Researcher: The target is a DUF3047 domain-containing protein from unclassified Candidatus Tectomicrobia.

Target sequence: MKVVSENGEAVLRLRSDKAAVSVYREIKLNLAHHPVLTWKWKVTKLPKDGDARVMNLDDQAAGLYVIFPRFPSFVNSQLIGYIWDSNVPEGTVIQSKKNPLVHYVVVRSGGGSMSKWITEERNVLEDYRRVFGQDPPDVGGISVMIDTDDTRAEAESYFARIEFSRTGQANLQPPPNRFVKFQQPELVLPK

Starting nanobody, numbered sequentially along the chain: QVQLVESGGGLVQVGGSLRLSCVVSGSISSLLFMGWYRQAPGKRREMVADILINGKSDYAGSVKGRFTISRDNAKKTSYLQMNNVKPEDTGVYYCRLINPRDYWGQGTQVTVSS

Predicted complex (target, then binder):
């Protein structure tokens, strides 16, 4: 994992060769105020046989995880994983067989948009309600991940501009957008 | 090929001490969350202790004040220091890693004898 510069913008590069790599940031965010998560990602290598539906093929070139802490610890947390899968159709929502705390939302699939920066937008409040049937607690963490440990492949992906925002126009002053940075430990976002 | 290998299990007398180690091997470059679970005969697997990458830890009530979890990120290792052990601590101890993937070790037996 490495922070690199592209066109004057700091972006996070993830590479994996038969491994798993993740970066975690602790945050506290009220989805009633900032329900919309946007990010940019680019995949330059997919794990060819990756398939989140199959226990021993559960690898992704890119995943963005929203973590909802369930006290007493993150061991009991709920996770929504927004993934770029190699083979699972876009729009599929599945519970991970390897980690039942994780529900995948397949946002991108396959190689049709590889090597391009793609901006994604998800209403995490609505996704949580759909997956869990109740209103969410605060978001407690964000993680990005690349995984080739099951298929024993190589993969490469990039992330940038991960932020939470409001969905609508209102006459009230909305809170500022919340950017999530993974560059340095001392670059913790305001709560 | 990520593997969690526990060691340090064995026989220990009531009131004694034992240190368990869990080494993460294979092609994995970062660790988010590590923990220890145990399973006594005829019981469900239960959490013992966990520790986040930032050092925040949590314990089951039955072991609080007696057990200490720690981690060495450079060695990809988690430790469980078990002090003042009781017969109720007998069981198979499993290492767990979450990253966001979920990995389990094979387990190591701890037997507390009087």
């Amino acid at each position: 994992m490495k922070v690199v510069s592209e066109n004057g913008e700091a972006v996070l590069r993830l590479r994996s060769d038969k491994a798993a790599v993740s970066v975690y940031r602790e945050i506290k965010l009220n989805l009633a105020h900032h329900p919309v998560l946007t990010w940019k990602w680019k995949v330059t290598k997919l794990p060819k046989d990756g398939d989140a539906r199959v226990m021993n093929l559960d690898d992704q070139a890119a995943g963005l995880y929203v973590i909802f802490p369930r006290f007493p610890s993150f061991v009991n947390s709920q996770l929504i994983g927004y993934i770029w899968d190699s083979n699972v159709p876009e729009g599929t929502v599945i519970q991970s067989k390897k980690n039942p705390l994780v529900h995948y939302v397949v946002v991108r699939s396959g190689g049709g948009s590889m090597s391009k920066w793609i901006t994604e937008e998800r209403n995490v409040l609505e996704d949580y309600r759909r997956v869990f049937g109740q209103d969410p607690p605060d978001v407690g963490g964000i993680s990005v991940m690349i995984d080739t440990d099951d298929t024993r492949a190589e993969a490469e992906s990039y992330f940038a501009r991960i932020e939470f925002s409001r969905t609508g126009q209102a006459n009230l002053q909305p809170p500022p957008n919340r950017f999530v940075k993974f560059q340095q430990p001392e670059l913790v976002l305001p709560k | 090929q990520v593997q969690l290998v526990e060691s340090g299990g064995g026989l220990v007398q009531v009131g004694g001490s034992l240190r368990l180690s869990c080494v993460v091997s294979g092609s994995i470059s970062s660790l988010l969350f590590m923990g220890w679970y145990r399973q006594a005969p005829g019981k469900r697997r239960e959490m013992v202790a966990d520790i986040l990458i930032n050092g925040k830890s949590d314990y089951a009530g039955s072991v609080k004040g007696r057990f200490t979890i720690s981690r060495d990120n450079a060695k990809k290792t988690s430790y469980l220091q078990m002090n003042n052990v009781k017969p109720e601590d007998t069981g198979v101890y499993y290492c767990r890693l979450i990253n966001p993937r979920d990995y389990w070790g094979q387990g190591t037996q701890v037997t507390v004898s009087s």

Modeller: Every structure and every rise or fall in binding here is computed, and none is checked by measurement.

Researcher: The first candidate swaps binder serine 30 to isoleucine, aspartate 58 to glycine and aspartate 102 to leucine. How does it fare?

Modeller: It is a better predicted binder and becomes the baseline. In CDR1, Ile30 trades a hydrogen bond to the target's Ser22 backbone for side-chain packing there. In CDR3, Leu102 keeps contact with target Asn99 and adds Phe74, a natural partner for a nonpolar group. Gly58 in CDR2 only grazes the target. No single swap can take the credit.

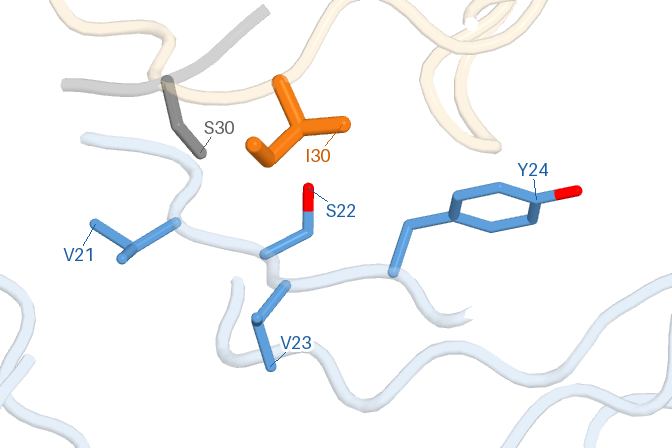
Serine 30 to isoleucine beside target Ser22, Val23 and Tyr24, with the old side chain gray, the new one orange and the target blue. Here and below, any dashes link polar atoms that lie close in one sampled model; the text follows the consensus of the predictions, so the two can differ.

Researcher: What about glycine 35 to alanine, in CDR1?

Modeller: Computed binding goes down sharply. The added methyl presses on target Phe74, which glycine only brushed, while binder Tyr37 loses that ring and binder Ser27 and Ile30 lose contacts elsewhere. There is probably too little room.

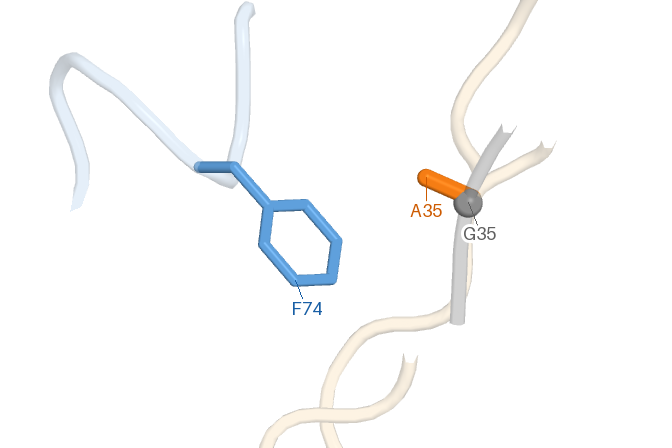
Glycine 35 to alanine next to target Phe74.

Researcher: And isoleucine 98 to methionine, in CDR3?

Modeller: Predicted affinity increases greatly, so Met98 joins the baseline. Isoleucine meets only target Phe74, whereas methionine also reaches Leu79 and Leu101. Its long, flexible chain seems to fill this hydrophobic patch more fully.

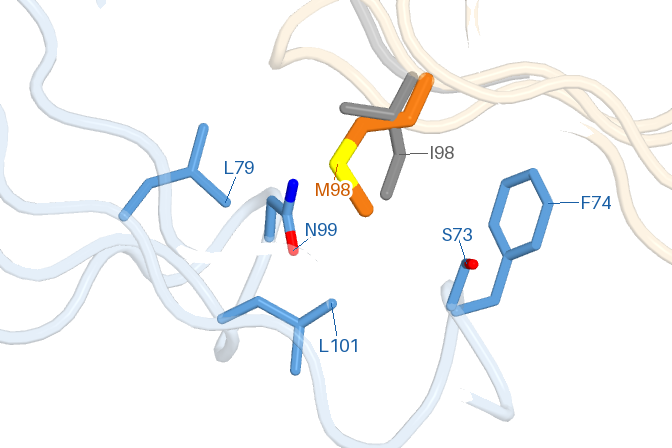
Isoleucine 98 to methionine among target Phe74, Leu79 and Leu101.

Researcher: Take phenylalanine 33 to tyrosine, glycine 58 to leucine and arginine 101 to aspartate together.

Modeller: That candidate comes out far behind in the prediction, and its placement on the target is uncertain. In the baseline, Phe33 nestles among target Pro69, Ser73, Phe74 and Ser77, and Arg101 forms salt bridges with target Asp59, Asp147 and Asp150. Another aspartate could be repelled there, but the other swaps may also contribute.

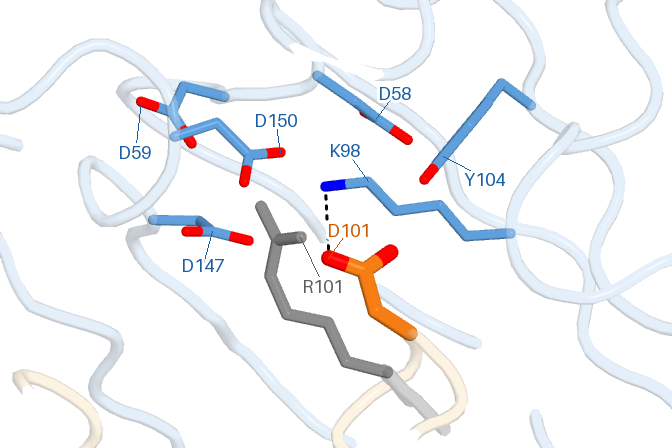
Arginine 101 to aspartate near target Asp59, Asp147 and Asp150.

Researcher: How about serine 57 to threonine, methionine 98 to leucine and leucine 102 to aspartate?

Modeller: It is a much poorer predicted binder. Leu98 keeps target Phe74 but falls short of Leu79 and Leu101, and Asp102 lets go of Phe74. Position 57 makes no lasting contact either way. The thinner hydrophobic packing is the likely cause.

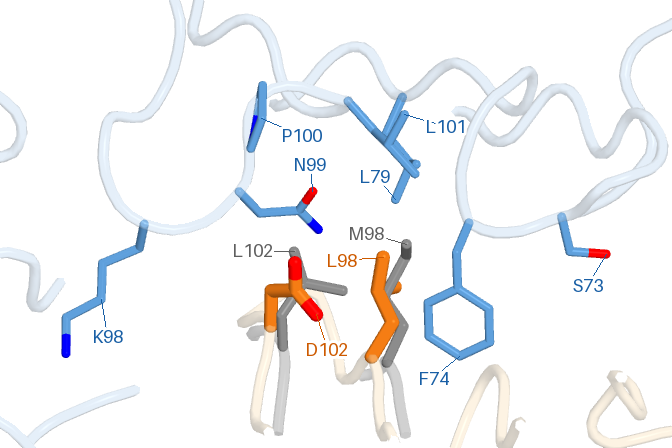
Methionine 98 to leucine and leucine 102 to aspartate around target Phe74, Leu79, Asn99 and Leu101.

Researcher: What does arginine 96 to phenylalanine do in CDR3?

Modeller: Predicted affinity decreases steeply. Both side chains rest against target Phe74, but the neighbours rearrange, with binder Phe33 losing target Ser73 and Ser77. The rigid ring may disturb how that target loop sits.

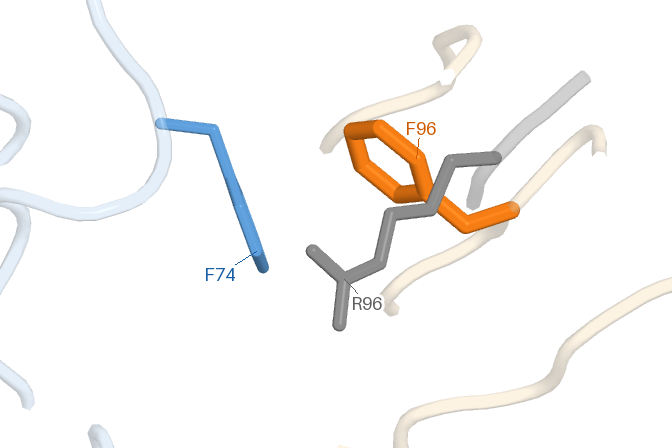
Arginine 96 to phenylalanine beside target Phe74.

Researcher: And serine 27 to histidine, in CDR1?

Modeller: Computed binding is about level, so the baseline stays. Either residue only skims target Ala19 and Ala20. Binder Arg101 gains a salt bridge to target Asp149, without evident benefit.

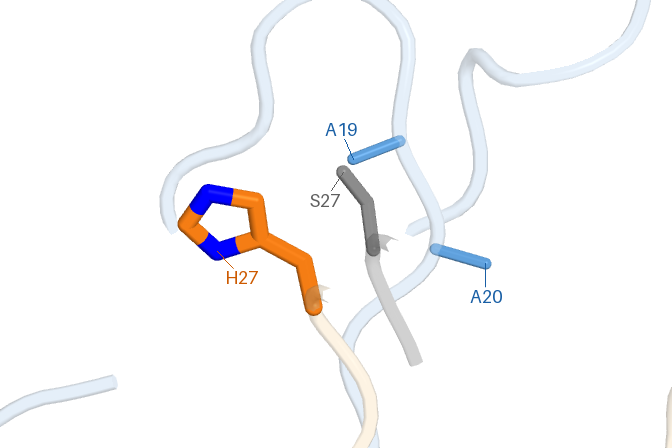
Serine 27 to histidine near target Ala19 and Ala20.

Researcher: Suppose we combine serine 27 to asparagine, serine 29 to phenylalanine and arginine 101 to threonine.

Modeller: The prediction is essentially a tie, and the swaps are not kept. Asn27 settles against target Ala19, Phe29 gives up a hydrogen bond to the target's Ser22 backbone, and Thr101 loses all the salt bridges. The contacts don't explain why this costs so little, but arginine appears dispensable in this combination.

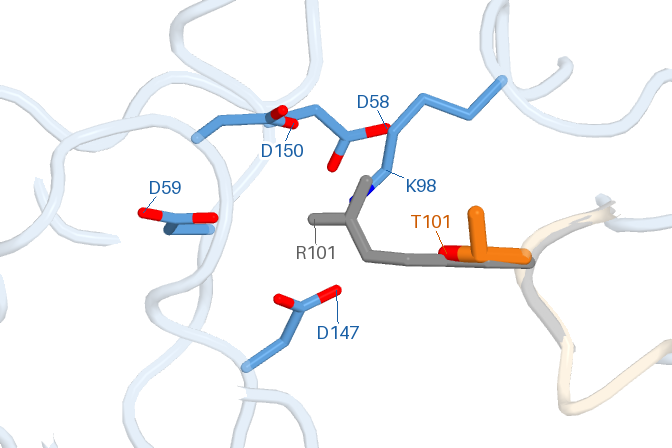
Arginine 101 to threonine near target Asp59, Lys98, Asp147 and Asp150.

Researcher: What happens with leucine 102 to glycine?

Modeller: The candidate is far inferior by the score. Leucine lies against target Phe74 and Asn99, while glycine hardly reaches Lys98 and Asn99. This lone swap suggests that the leucine's packing matters, though glycine may also loosen CDR3.

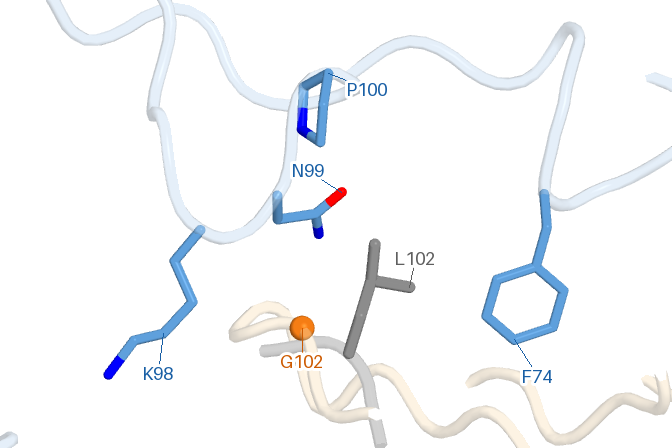
Leucine 102 to glycine beside target Phe74, Lys98 and Asn99.

Researcher: Consider serine 29 to threonine, aspartate 50 to phenylalanine and glycine 58 to aspartate.

Modeller: Computed binding goes down a long way. Thr29 preserves the hydrogen bond to target Ser22, but in CDR2, Phe50 cannot make aspartate's hydrogen bonds to target Ser73 and meets Phe74 and Val75 instead. Binder Asp58 now touches Phe74, while binder Phe33 loses it along with Pro69 and Ser73. The grip on this loop looks disrupted, though the blame cannot be divided.

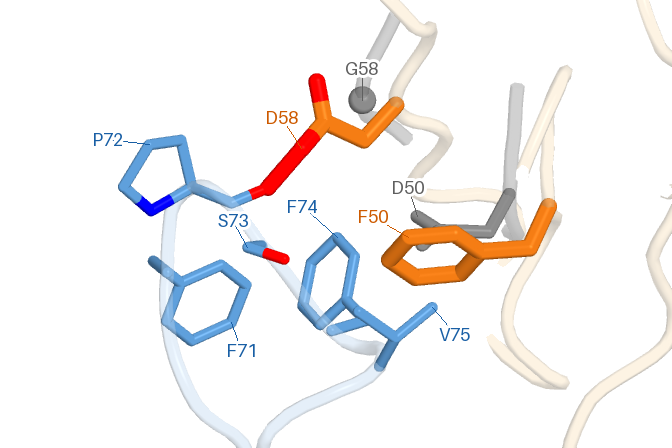
Aspartate 50 to phenylalanine and glycine 58 to aspartate along target Phe71 to Val75.

Researcher: And proline 100 to glutamine, in CDR3?

Modeller: Predicted affinity hardly moves, and proline stays. Glutamine loses target Leu79 but retains Tyr65, Met145 and the backbone hydrogen bond to target Asn99, which may be enough.

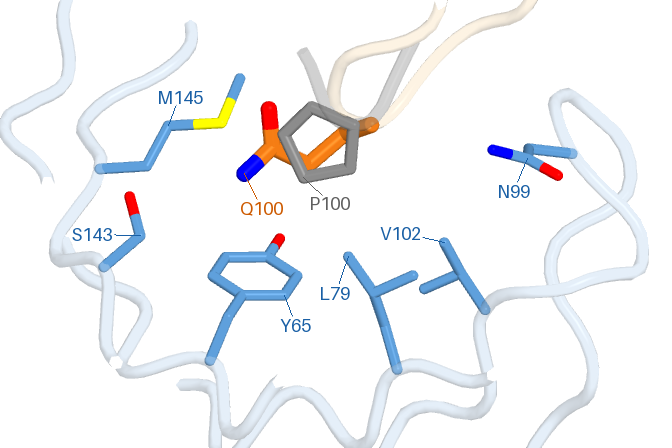
Proline 100 to glutamine among target Tyr65, Leu79, Asn99 and Met145.

Researcher: How do isoleucine 30 to threonine and leucine 97 to aspartate compare?

Modeller: They come out roughly even in the prediction and are not carried forward. Thr30 still contacts target Val23 and Tyr24, and replaces packing at Ser22 with a backbone hydrogen bond. Position 97 is marginal to target Phe74 either way. Binder Met98 loses Phe74, perhaps offset by the added hydrogen bonding.

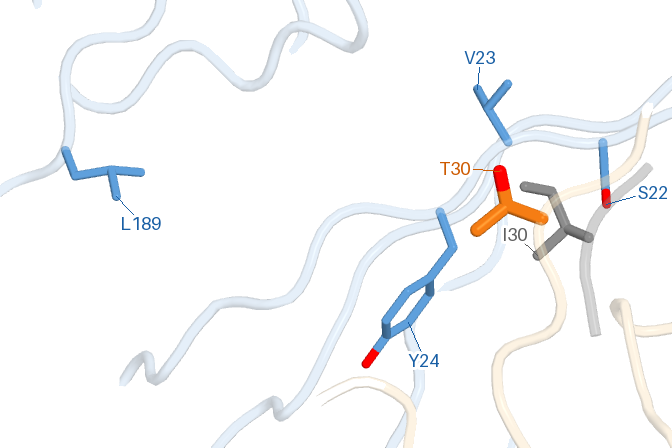
Isoleucine 30 to threonine along target Ser22, Val23 and Tyr24.

Researcher: What about serine 29 to glutamate?

Modeller: By the score it is on a par with the baseline, which stands. The hydrogen bond to target Ser22 disappears, as does one from binder Asp50 to target Ser73. Neither seems essential.

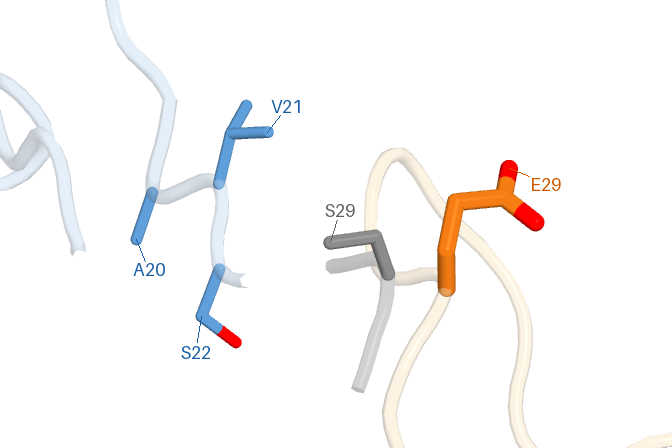
Serine 29 to glutamate near target Ala20, Val21 and Ser22.

Researcher: And arginine 96 to isoleucine?

Modeller: This is a far poorer predicted binder. Isoleucine leaves target Phe74 and just grazes Val75. The nanobody shifts, and its Phe33 loses target Pro69 and Ser73. As with phenylalanine, adding hydrophobicity here apparently unsettles the loop.

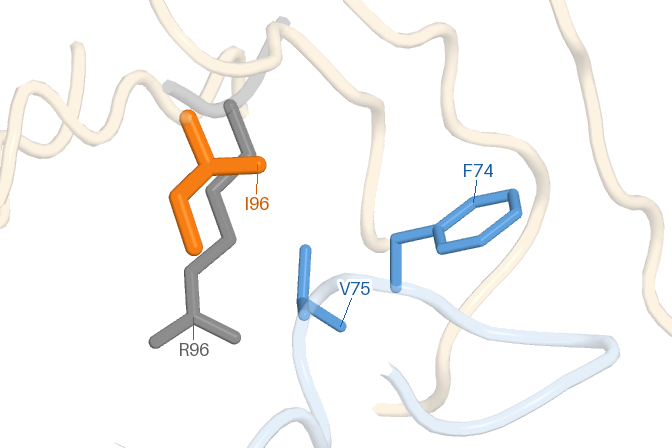
Arginine 96 to isoleucine near target Phe74 and Val75.

Researcher: How does glycine 35 to serine fare?

Modeller: It falls far behind in the prediction. Serine finds no stable partner, binder Met47 loses target Phe71, and binder Asp50 loses a hydrogen bond to target Ser73. Together with the alanine result, this suggests that even a small side chain is unwelcome.

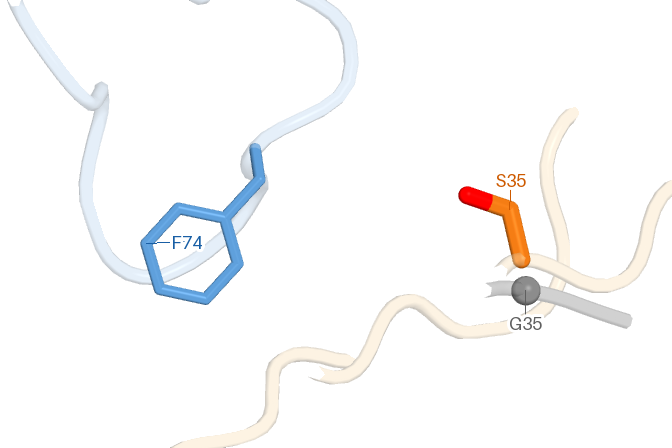
Glycine 35 to serine near target Phe74.

Researcher: What about leucine 31 to methionine with arginine 96 to proline?

Modeller: Computed binding goes up, and both swaps enter the baseline. Position 31, in CDR1, has no persistent target contact before or after. Pro96 keeps the contact with target Phe74, and binder Leu32 loses target Ile67, so the contacts don't explain the gain. Compact proline might steady the base of CDR3, but neither swap appears alone.

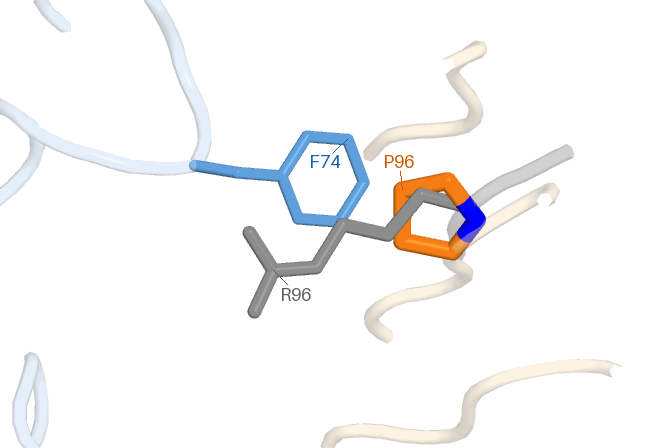
Arginine 96 to proline beside target Phe74.

Researcher: Which design is best overall?

Modeller: That one, with Ile30, Met31, Gly58, Pro96, Met98 and Leu102. It is a far better predicted binder than the start, and its modelled interface is confident.

Final sequence: QVQLVESGGGLVQVGGSLRLSCVVSGSISIMLFMGWYRQAPGKRREMVADILINGKSGYAGSVKGRFTISRDNAKKTSYLQMNNVKPEDTGVYYCPLMNPRLYWGQGTQVTVSS

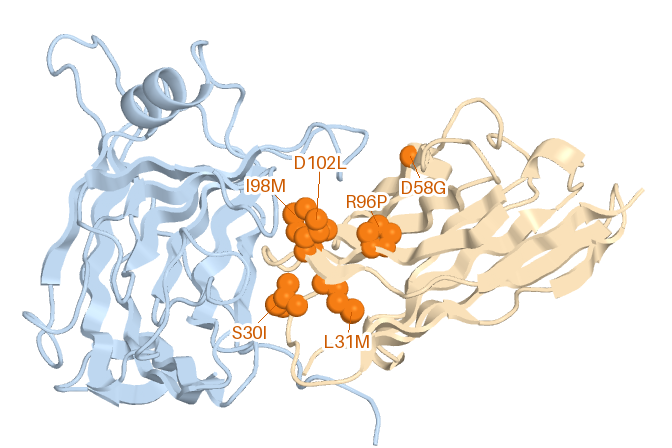
The whole final complex, with the target pale blue, the binder pale orange and side chains that differ from the start as orange spheres.

Researcher: So what does this target want from a binder?

Modeller: The predictions favor a close fit around target Phe74, supplied by binder Phe33, Tyr37, Asp50, Pro96, Met98 and Leu102. They prefer a long, flexible hydrophobic chain at 98, leucine at 102 and glycine at 35. Aspartate at 50 suits the target's Ser73, and arginine or proline is tolerated at 96.

Binder Ile30, Leu32 and Ile53 cover target Tyr24, Pro100 meets target Tyr65 and Met145, and Arg101 complements the target's aspartate cluster. Positions 27, 29, 30, 100 and 101 nevertheless allow some variation.

The predictions argue against alanine or serine at 35, phenylalanine or isoleucine at 96, and glycine at 102. Phenylalanine at 50 and aspartate at 101 also look unfavorable, though that evidence comes only from combined swaps.